Mutating a minibinder against the flagellar protein FlgN

The target is the flagellar protein FlgN from Methylococcaceae.

Target sequence: MAEHAIGETFRQMLQGLGALEQALTAESEALAAALSDPEAIALATQRKQALVMEINGLVQSVDRQLAEQGLATGRAGVESWLAGLPADHDLRNLWQAILDLGHRCKQMNEANGLQIGLLSRRTKDALKILLGGDSISDTYGPDGGGRIASSSRTFYTA

Starting binder sequence: MLNFDPDDSDDPRGLRQLIRELLENQRTLPEAIAAERRVKALIKIVFSNIPPEERAYLRRRLAAVR

In silico complex, binder last:
């Protein structure tokens, strides 16, 4: 009874993490095209967030089921629970697949985070060109005669 | 003990920790998206207000950082 409940939660966790991997892939692809379409990035991120919340609920469910059996929560609790099973249901392999896919999703999210940082830097540099250095007047240059920006000597302190 | 750092963290709580890390990395993304939207809007305004030859120069400068 409890074995079936936790095992079903594990299967749902693996399915959710697979969908999360797909959402992270979509986010990565949107970031690669990002300088032209911030709305595609926003959509991919919404999908990722929804999946993360779903998986979090499944994690909480496993935690409660372990606690009801007097076991520790977390990985140690899961491994104690697996060791107590009367037979091998392949649930050890299922749990290992969950951990591996979670690790892959973590690595993908870190890579996407670096791309978000790059996007942020490129955006700041573009803003500097558009507004910077006494601003757009840098575009005309001192010789161009259009060197008047609203903040032609913007204070750079504070 | 040392093998249970946040990357592998304690199981359902450890996956919760991982999930929190995923959510935190997404907190900067709305700001980046908003900033990129602002750049696109500013490009329209600036290009409308400068002569054609300066548009070509500005376009090249923007391309160099994007």
């Amino acid at each position: 009874m409890a074995e079936h409940a936790i095992g079903e939660t594990f299967r749902q966790m693996l399915q959710g993490l697979g969908a999360l991997e797909q959402a992270l892939t979509a986010e990565s692809e949107a970031l690669a095209a990002a300088l032209s379409d911030p709305e595609a990035i926003a959509l991919a991120t919404q999908r990722k967030q929804a999946l993360v919340m779903e998986i979090n609920g499944l994690v909480q469910s496993v935690d409660r089921q372990l606690a009801e059996q007097g076991l520790a929560t977390g990985r140690a609790g899961v491994e104690s629970w697996l060791a107590g099973l009367p037979a091998d249901h392949d649930l050890r392999n299922l749990w290992q697949a969950i951990l591996d896919l979670g690790h892959r999703c973590k690595q993908m999210n870190e890579a996407n985070g670096l791309q978000i940082g790059l996007l942020s830097r490129r955006t700041k540099d573009a803003l500097k060109i558009l507004l910077g250095g006494d601003s757009i007047s840098d575009t005309y240059g001192p010789d161009g005669g259009g060197r008047i920006a609203s903040s032609s000597r913007t204070f750079y302190t504070a | 003990m040392l093998n249970f750092d946040p990357d592998d963290s304690d199981d359902p709580r450890g996956l919760r920790q991982l999930i929190r890390e995923l959510l935190e990395n997404q907190r900067t993304l709305p700001e980046a998206i908003a900033a990129e939207r602002r750049v696109k809007a500013l490009i329209k305004i600036v290009f409308s207000n400068i002569p054609p030859e300066e548009r070509a120069y500005l376009r090249r400068r923007l391309a160099a950082v994007r």

All structures and binding outcomes here are computed predictions, and none was measured.

1. The first candidate put leucine in place of Asn25 and arginine in place of Leu29 in the binder's second helix. Asn25 had grazed the target's Asn109 and Ile116, while Leu29 had rested against Thr45 and Ile116. Introduced into the starting design, which served as the reference, the mutations produced a large loss in predicted binding. No reliable pose emerged. A charge may have been unwelcome where leucine covered nonpolar surface, though either mutation could have been responsible.

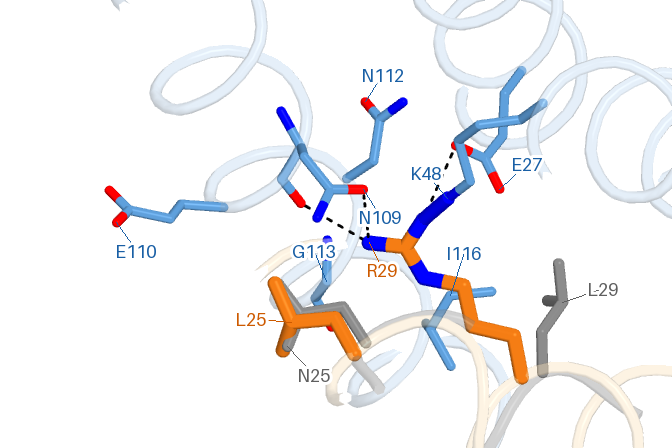
Leucine in place of Asn25 and arginine in place of Leu29 near the target's Lys48, Asn109 and Ile116, with old side chains gray, new ones orange and target residues blue. In every panel, a dashed line is a polar contact in that particular model; some don't hold up in repeat predictions, and the text doesn't count them.

2. Next came asparagine in place of Asp11 and methionine in place of Leu29. Asp11, in a binder loop, had lain against the target's Arg75, and Leu29 against Thr45 and Ile116. The pair amounted to a downgrade to predicted binding. The complex was again too uncertain to interpret. Methionine is nonpolar, so leucine's branched shape may have mattered, or the cost may have come from removing a negative charge beside Arg75.

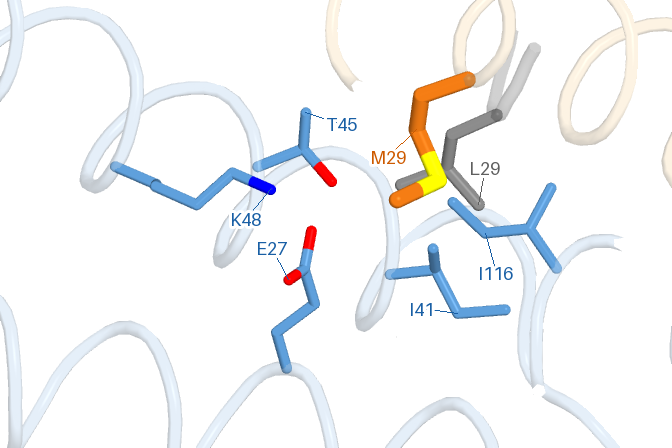
Methionine in place of Leu29, with the target's Ile41, Thr45, Lys48 and Ile116.

3. This candidate had glycine in place of Arg13 and aspartate in place of Glu21. Arg13, in a binder loop, had made no lasting contact, and Glu21, in the second helix, had only brushed the target's Lys106 and Asn109. Against the reference, the predicted advantage went to the candidate. Asp21 formed a salt bridge with Lys106 and a backbone hydrogen bond to Asn109, despite the like charge of the target's Glu110 nearby. Gly13 grazed the target's Leu99, and the binder's Leu15, Leu22 and Asn25 gained packing. The shorter acid probably met the lysine better, although glycine may have contributed. Both mutations entered the reference.

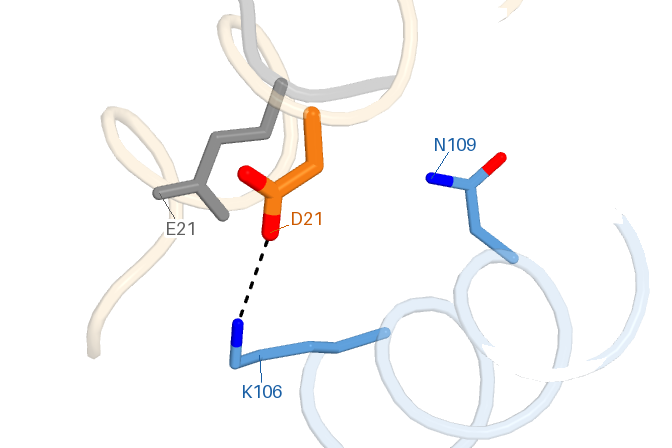
Aspartate in place of Glu21, with the target's Lys106 and Asn109.

4. Leucine in place of Arg38, in the binder's second helix, was paired with valine in place of Leu62, in its third. Arg38 had leaned on the target's Leu127, and Leu62 on Ala126, Ile129 and Leu130. Together the mutations produced a loss in predicted binding. Leu38 kept the old contact, but Val62 no longer reached Ala126, suggesting that valine was too short to cover this nonpolar patch.

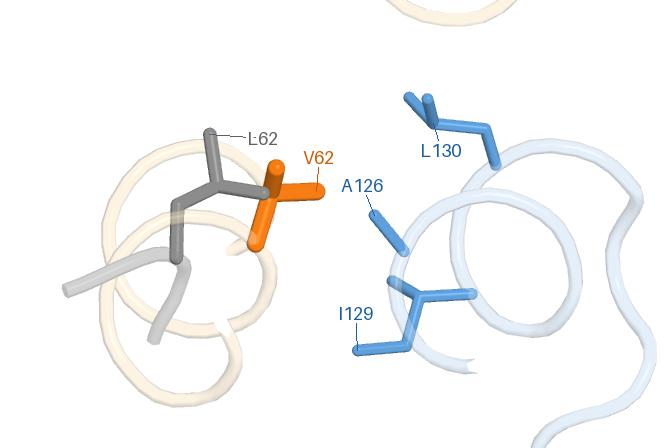
Valine in place of Leu62, with the target's Ala126, Ile129 and Leu130.

5. The binder's second helix received arginine in place of Glu36 and glutamine in place of Asn49. Glu36 had hydrogen-bonded to the target's Ser36 and Thr123 and touched Pro38, whereas Asn49 had no stable partner. The change was neutral for predicted binding, and the reference stayed. Arg36 still engaged those target residues and added Leu35 and Leu119, while Gln49 skimmed Tyr156. The binder's Arg66 lost the target's Ala126, perhaps offsetting the gains.

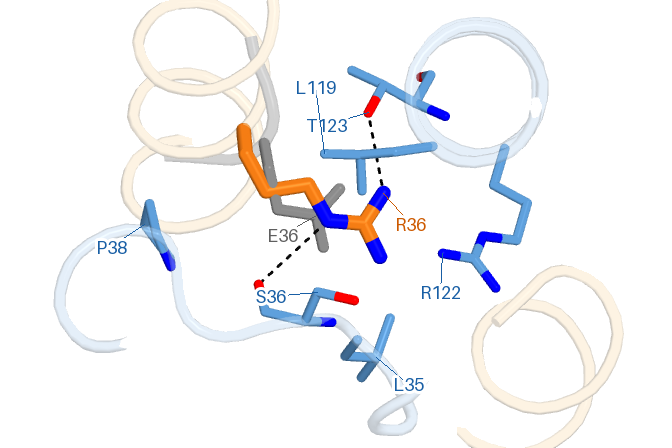
Arginine in place of Glu36, with the target's Leu35, Ser36, Pro38, Leu119 and Thr123.

6. Glutamate in place of Asp11 came with alanine in place of Ile33. The binder's Asp11 now only grazed the target's Arg75, while Ile33, in the second helix, sat against Ile41 and Ala42. The comparison of predicted binding strongly favored the reference. The candidate could not be placed reliably. Since glutamate preserved the charge, the likelier cause was stripping away most of a nonpolar side chain at position 33.

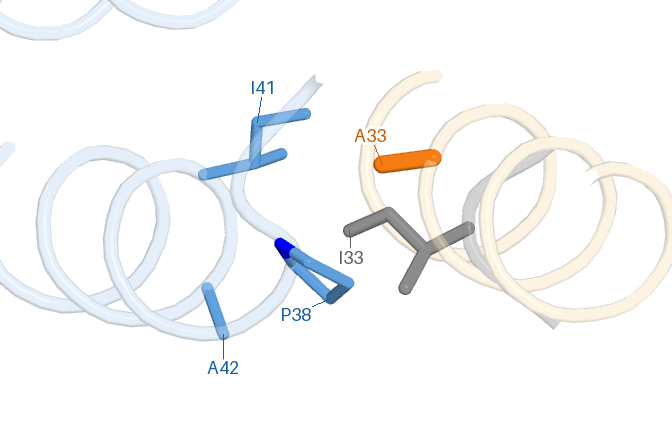
Alanine in place of Ile33, with the target's Pro38, Ile41 and Ala42.

7. This candidate carried histidine in place of Ala35, in the binder's second helix, and lysine in place of Glu54, in its third. Ala35 had lightly touched the target's Thr123 and Leu127, and Glu54 had lain against Ser150, hydrogen-bonding to its backbone. The mutations produced a large loss in predicted binding. No trustworthy pose remained to explain it. Histidine may have crowded a tight space, or lysine may have been unable to replace the acid's hydrogen bond.

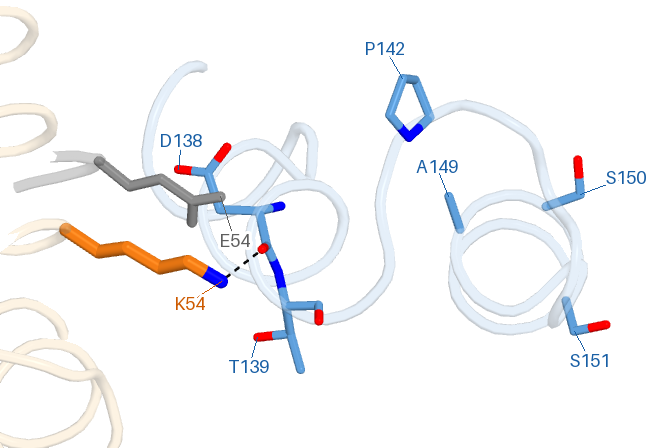
Lysine in place of Glu54, with the target's Ala149, Ser150 and Ser151.

8. Phenylalanine went in place of both Leu22 and Leu23 in the binder's second helix. Leu22 had nestled among the target's Leu20, Lys48, Val52 and Asn109, and Leu23 had touched Val52. This was a major downgrade to predicted binding. Phe22 gained Gln49 but lost Leu20 and Asn109, and Phe23 moved to Met53. Despite some new packing elsewhere, the binder's Ile19 lost the target's Ile55, and Asp21 lost its salt bridge and hydrogen bond. The rings were probably too bulky together for the helix to sit as before.

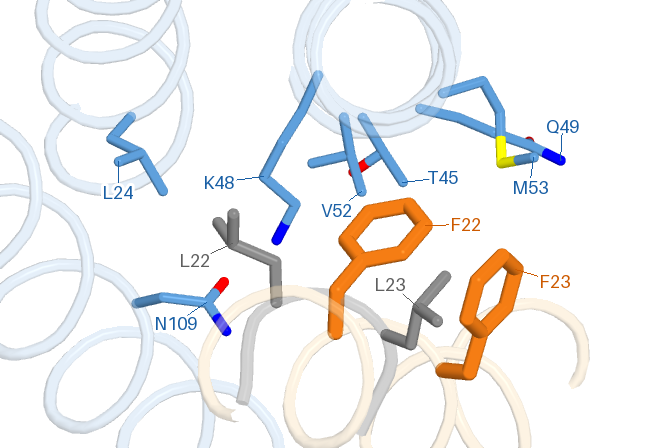
Phenylalanine in place of Leu22 and Leu23, with the target's Lys48, Gln49, Val52, Met53 and Asn109.

9. Asparagine in place of Leu15 accompanied histidine in place of Gln26, both in the binder's second helix. Leu15 had contacted the target's Leu17 and Val59, and Gln26 had met Gln49. In predicted binding, the reference held a wide advantage. The candidate's pose was unresolved. A polar amide plausibly suited leucine's greasy surroundings poorly, but the histidine's part could not be separated.

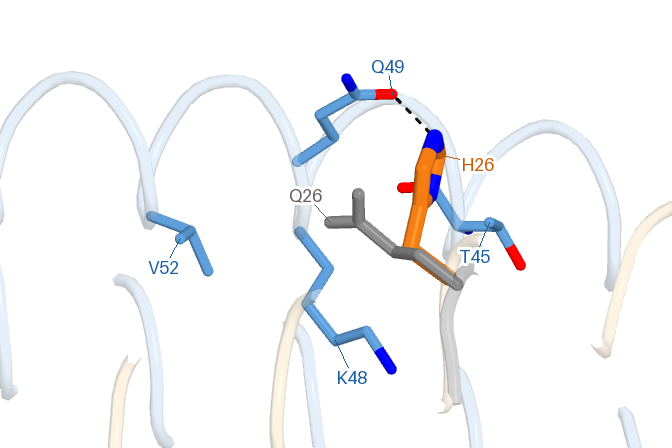
Histidine in place of Gln26, with the target's Thr45, Lys48, Gln49 and Val52.

10. The next mutations were alanine in place of Lys40, in the binder's second helix, and valine in place of Arg66, its last residue. Both old residues had hydrogen-bonded to the target's loop residue Ser36. Lys40 had also touched Pro38, while Arg66 had touched Ala126 and made a backbone hydrogen bond to Arg122. The pair produced a large loss in predicted binding. No dependable pose was found, and the two short side chains may simply have left too little contact here.

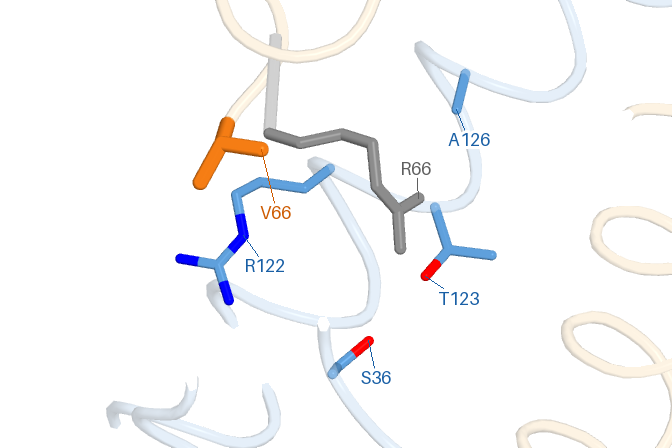
Valine in place of Arg66, overlaid on the reference pose, with the target's Ser36, Arg122, Thr123 and Ala126.

11. Arginine in place of Thr28 was combined with leucine in place of Arg66. Thr28, in the binder's second helix, had scarcely reached the target's Ile116, and Arg66 had engaged Ser36, Arg122 and Ala126. The result was an upgrade to predicted binding. Arg28 lay along Ile116 and hydrogen-bonded to the backbone of the target's Gly113, while Leu66 settled against Arg122 and Ala126. Arginine's long stem and polar tip seemed to suit their new site, and position 66 evidently could do without its hydrogen bonds. Neither mutation was isolated, and both were carried forward.

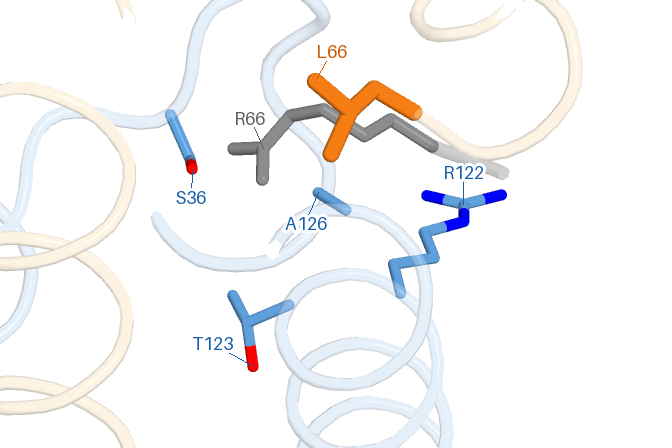
Leucine in place of Arg66, with the target's Ser36, Arg122, Thr123 and Ala126.

12. Arginine in place of Glu36 returned, now with asparagine in place of Lys40. Both binder residues had hydrogen-bonded to the target's Ser36 and rested on Pro38. Against the reference, the candidate had the predicted advantage. Arg36 stretched across Pro38, Leu119 and Thr123, while Asn40 just skimmed Pro38. The Ser36 bonds disappeared, as did a few contacts elsewhere, so the contacts did not fully explain the gain. Arg36 had been in a neutral pair in candidate 5, so it may have needed Asn40 or the intervening mutations, or Asn40 may itself have helped. This became the reference.

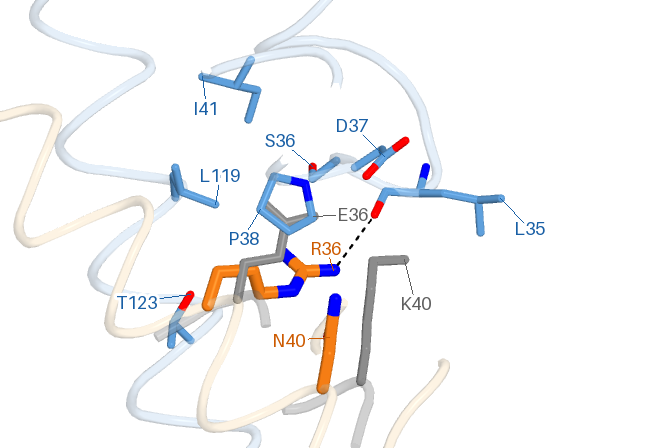
Arginine in place of Glu36 and asparagine in place of Lys40, with the target's Ser36, Pro38, Leu119 and Thr123.

13. Isoleucine in place of Leu2 was tried with valine in place of Ile33. Leu2, in the binder's opening loop, had no persistent contact, while Ile33 had covered the target's Pro38, Ile41 and Ala42. The mutations produced no net change in predicted binding and were not kept. Ile2 stayed free and Val33 lost Ala42. Possibly in compensation, the binder's Leu29 reached the target's Ile41, and its Ala32 reached Leu119.

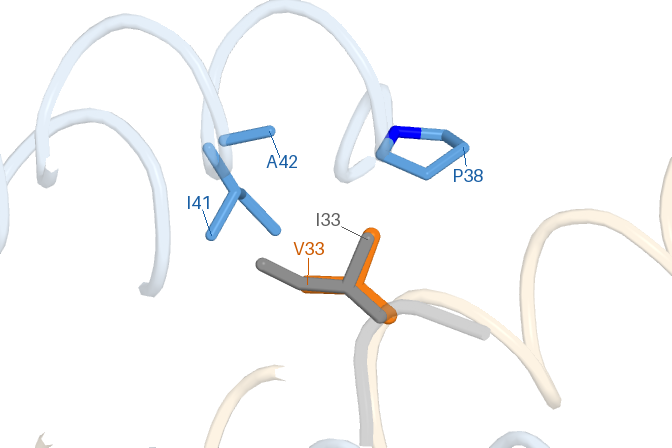
Valine in place of Ile33, with the target's Pro38, Ile41 and Ala42.

14. The binder's second helix took lysine in place of Gln17 and valine in place of Leu23. Gln17 had brushed the target's Lys106, and Leu23 had pressed against Val52. The pair was neutral for predicted binding, leaving the reference unchanged. Lys17 and Val23 touched those partners only lightly. The binder's Asp21 lost its salt bridge but also moved away from the target's Glu110, so lost attraction and relieved repulsion may have balanced.

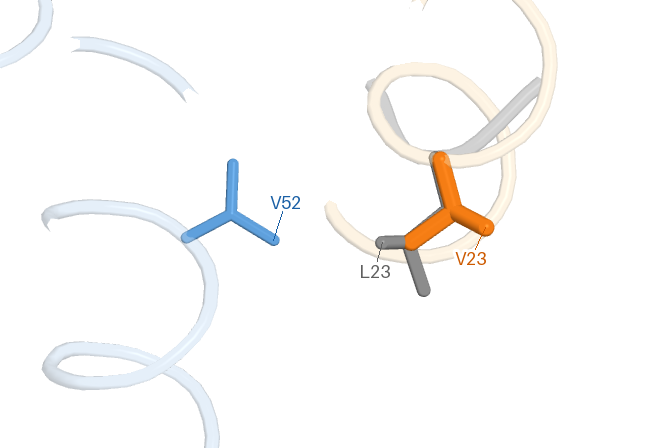
Valine in place of Leu23, with the target's Val52.

15. Serine in place of Gly14 was paired with valine in place of Ile33. Gly14, in a binder loop, had no regular partner, and Ile33 had contacted the target's Pro38, Ile41 and Ala42. Predicted binding tied with the reference, which was retained. Ser14 found no partner either, and Val33 repeated the contact shifts of candidate 13. A slightly smaller branched side chain apparently sufficed here.

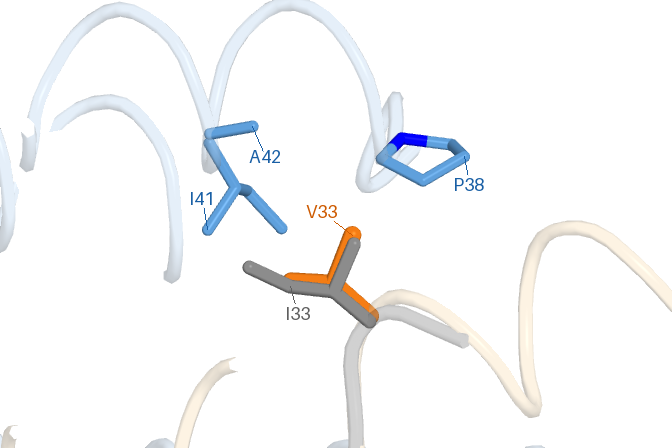
Valine in place of Ile33, beside the target's Pro38, Ile41 and Ala42.

16. This candidate had tyrosine in place of Asp8, in the binder's first helix, and leucine in place of Arg37, in its second. Asp8 had made no lasting contact, whereas Arg37 had touched the target's Pro38 and formed a salt bridge with Glu39. The mutations left predicted binding essentially unchanged and were dropped. Leu37 kept only Pro38, and Tyr8 met the target's Arg75. Either the salt bridge was worth little, or new packing, including some at the binder's Leu29 and Ala32, made up for it.

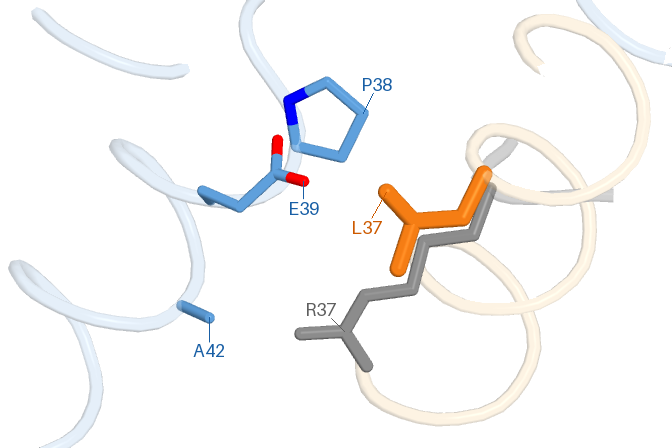
Leucine in place of Arg37, with the target's Pro38, Glu39 and Ala42.

17. Arginine in place of Pro12 came with isoleucine in place of Leu22. Pro12, in a binder loop, had grazed the target's Arg75, and Leu22 had sat among Leu20, Val52 and Asn109. The change proved neutral for predicted binding, so the reference stood. Arg12 touched the target's Val59 and Gly74 and formed a salt bridge with Asp63, while Ile22 kept leucine's partners and added Lys48. The site seemed to accept a side chain of leucine's size, but why the extra contacts brought no gain was unclear.

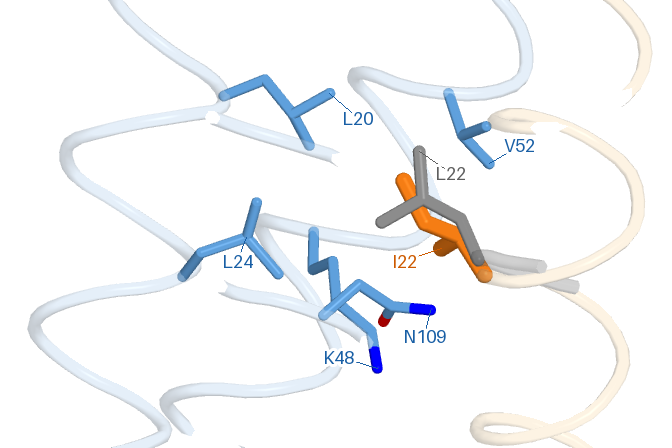
Isoleucine in place of Leu22, with the target's Leu20, Lys48, Val52 and Asn109.

The best design overall was candidate 12, carrying Gly13, Asp21, Arg28, Arg36, Asn40 and Leu66. Its predicted binding was far better than the starting design's, and its interface was modelled with confidence.

Final binder sequence: MLNFDPDDSDDPGGLRQLIRDLLENQRRLPEAIAARRRVNALIKIVFSNIPPEERAYLRRRLAAVL

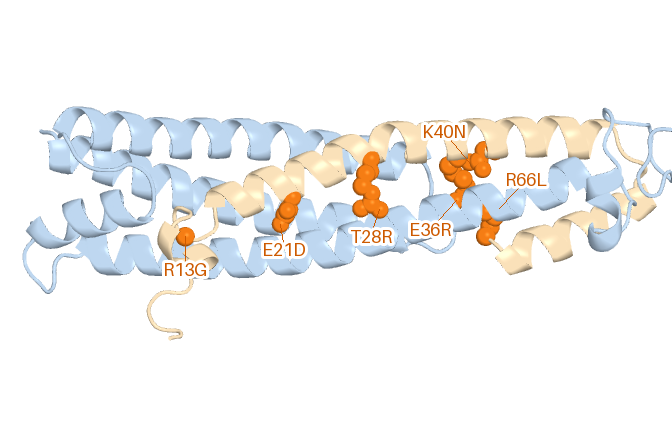
The whole final complex, with the target pale blue, the binder pale orange and the side chains that differ from the start as orange spheres.

For this target, the predictions favored a long stripe of aliphatic side chains. The binder's Leu15, Leu18, Ile19, Leu22 and Leu23 covered the helical surface around the target's Val52, Ile55, Val59 and Lys106. Further along, the binder's Leu29 met Thr45 and Ile116, and its position 33, as isoleucine or valine, met Pro38 and Ile41. The binder's Val39, Leu42, Ile43, Val46, Leu58, Leu62, Val65 and Leu66 covered the target's stretch from Arg122 to Leu130.

Alongside that stripe, the favored design placed charged residues with suitable reach: Asp21 by the target's Lys106, Arg28 over Gly113 and Ile116, and Arg36 across Pro38, Leu119 and Thr123. Salt bridges from the binder's Arg16 to Asp63 and Arg37 to Glu39 persisted, but gaining or losing a bridge did not by itself foretell an outcome.

The predictions argued against paired aromatic rings at binder positions 22 and 23, a polar residue at 15, arginine or methionine at 29, alanine at 33 and valine at 62. Pairing His35 with Lys54, or Ala40 with Val66, was also disfavored. Because mutations always came in pairs, each warning about a single position remains an inference.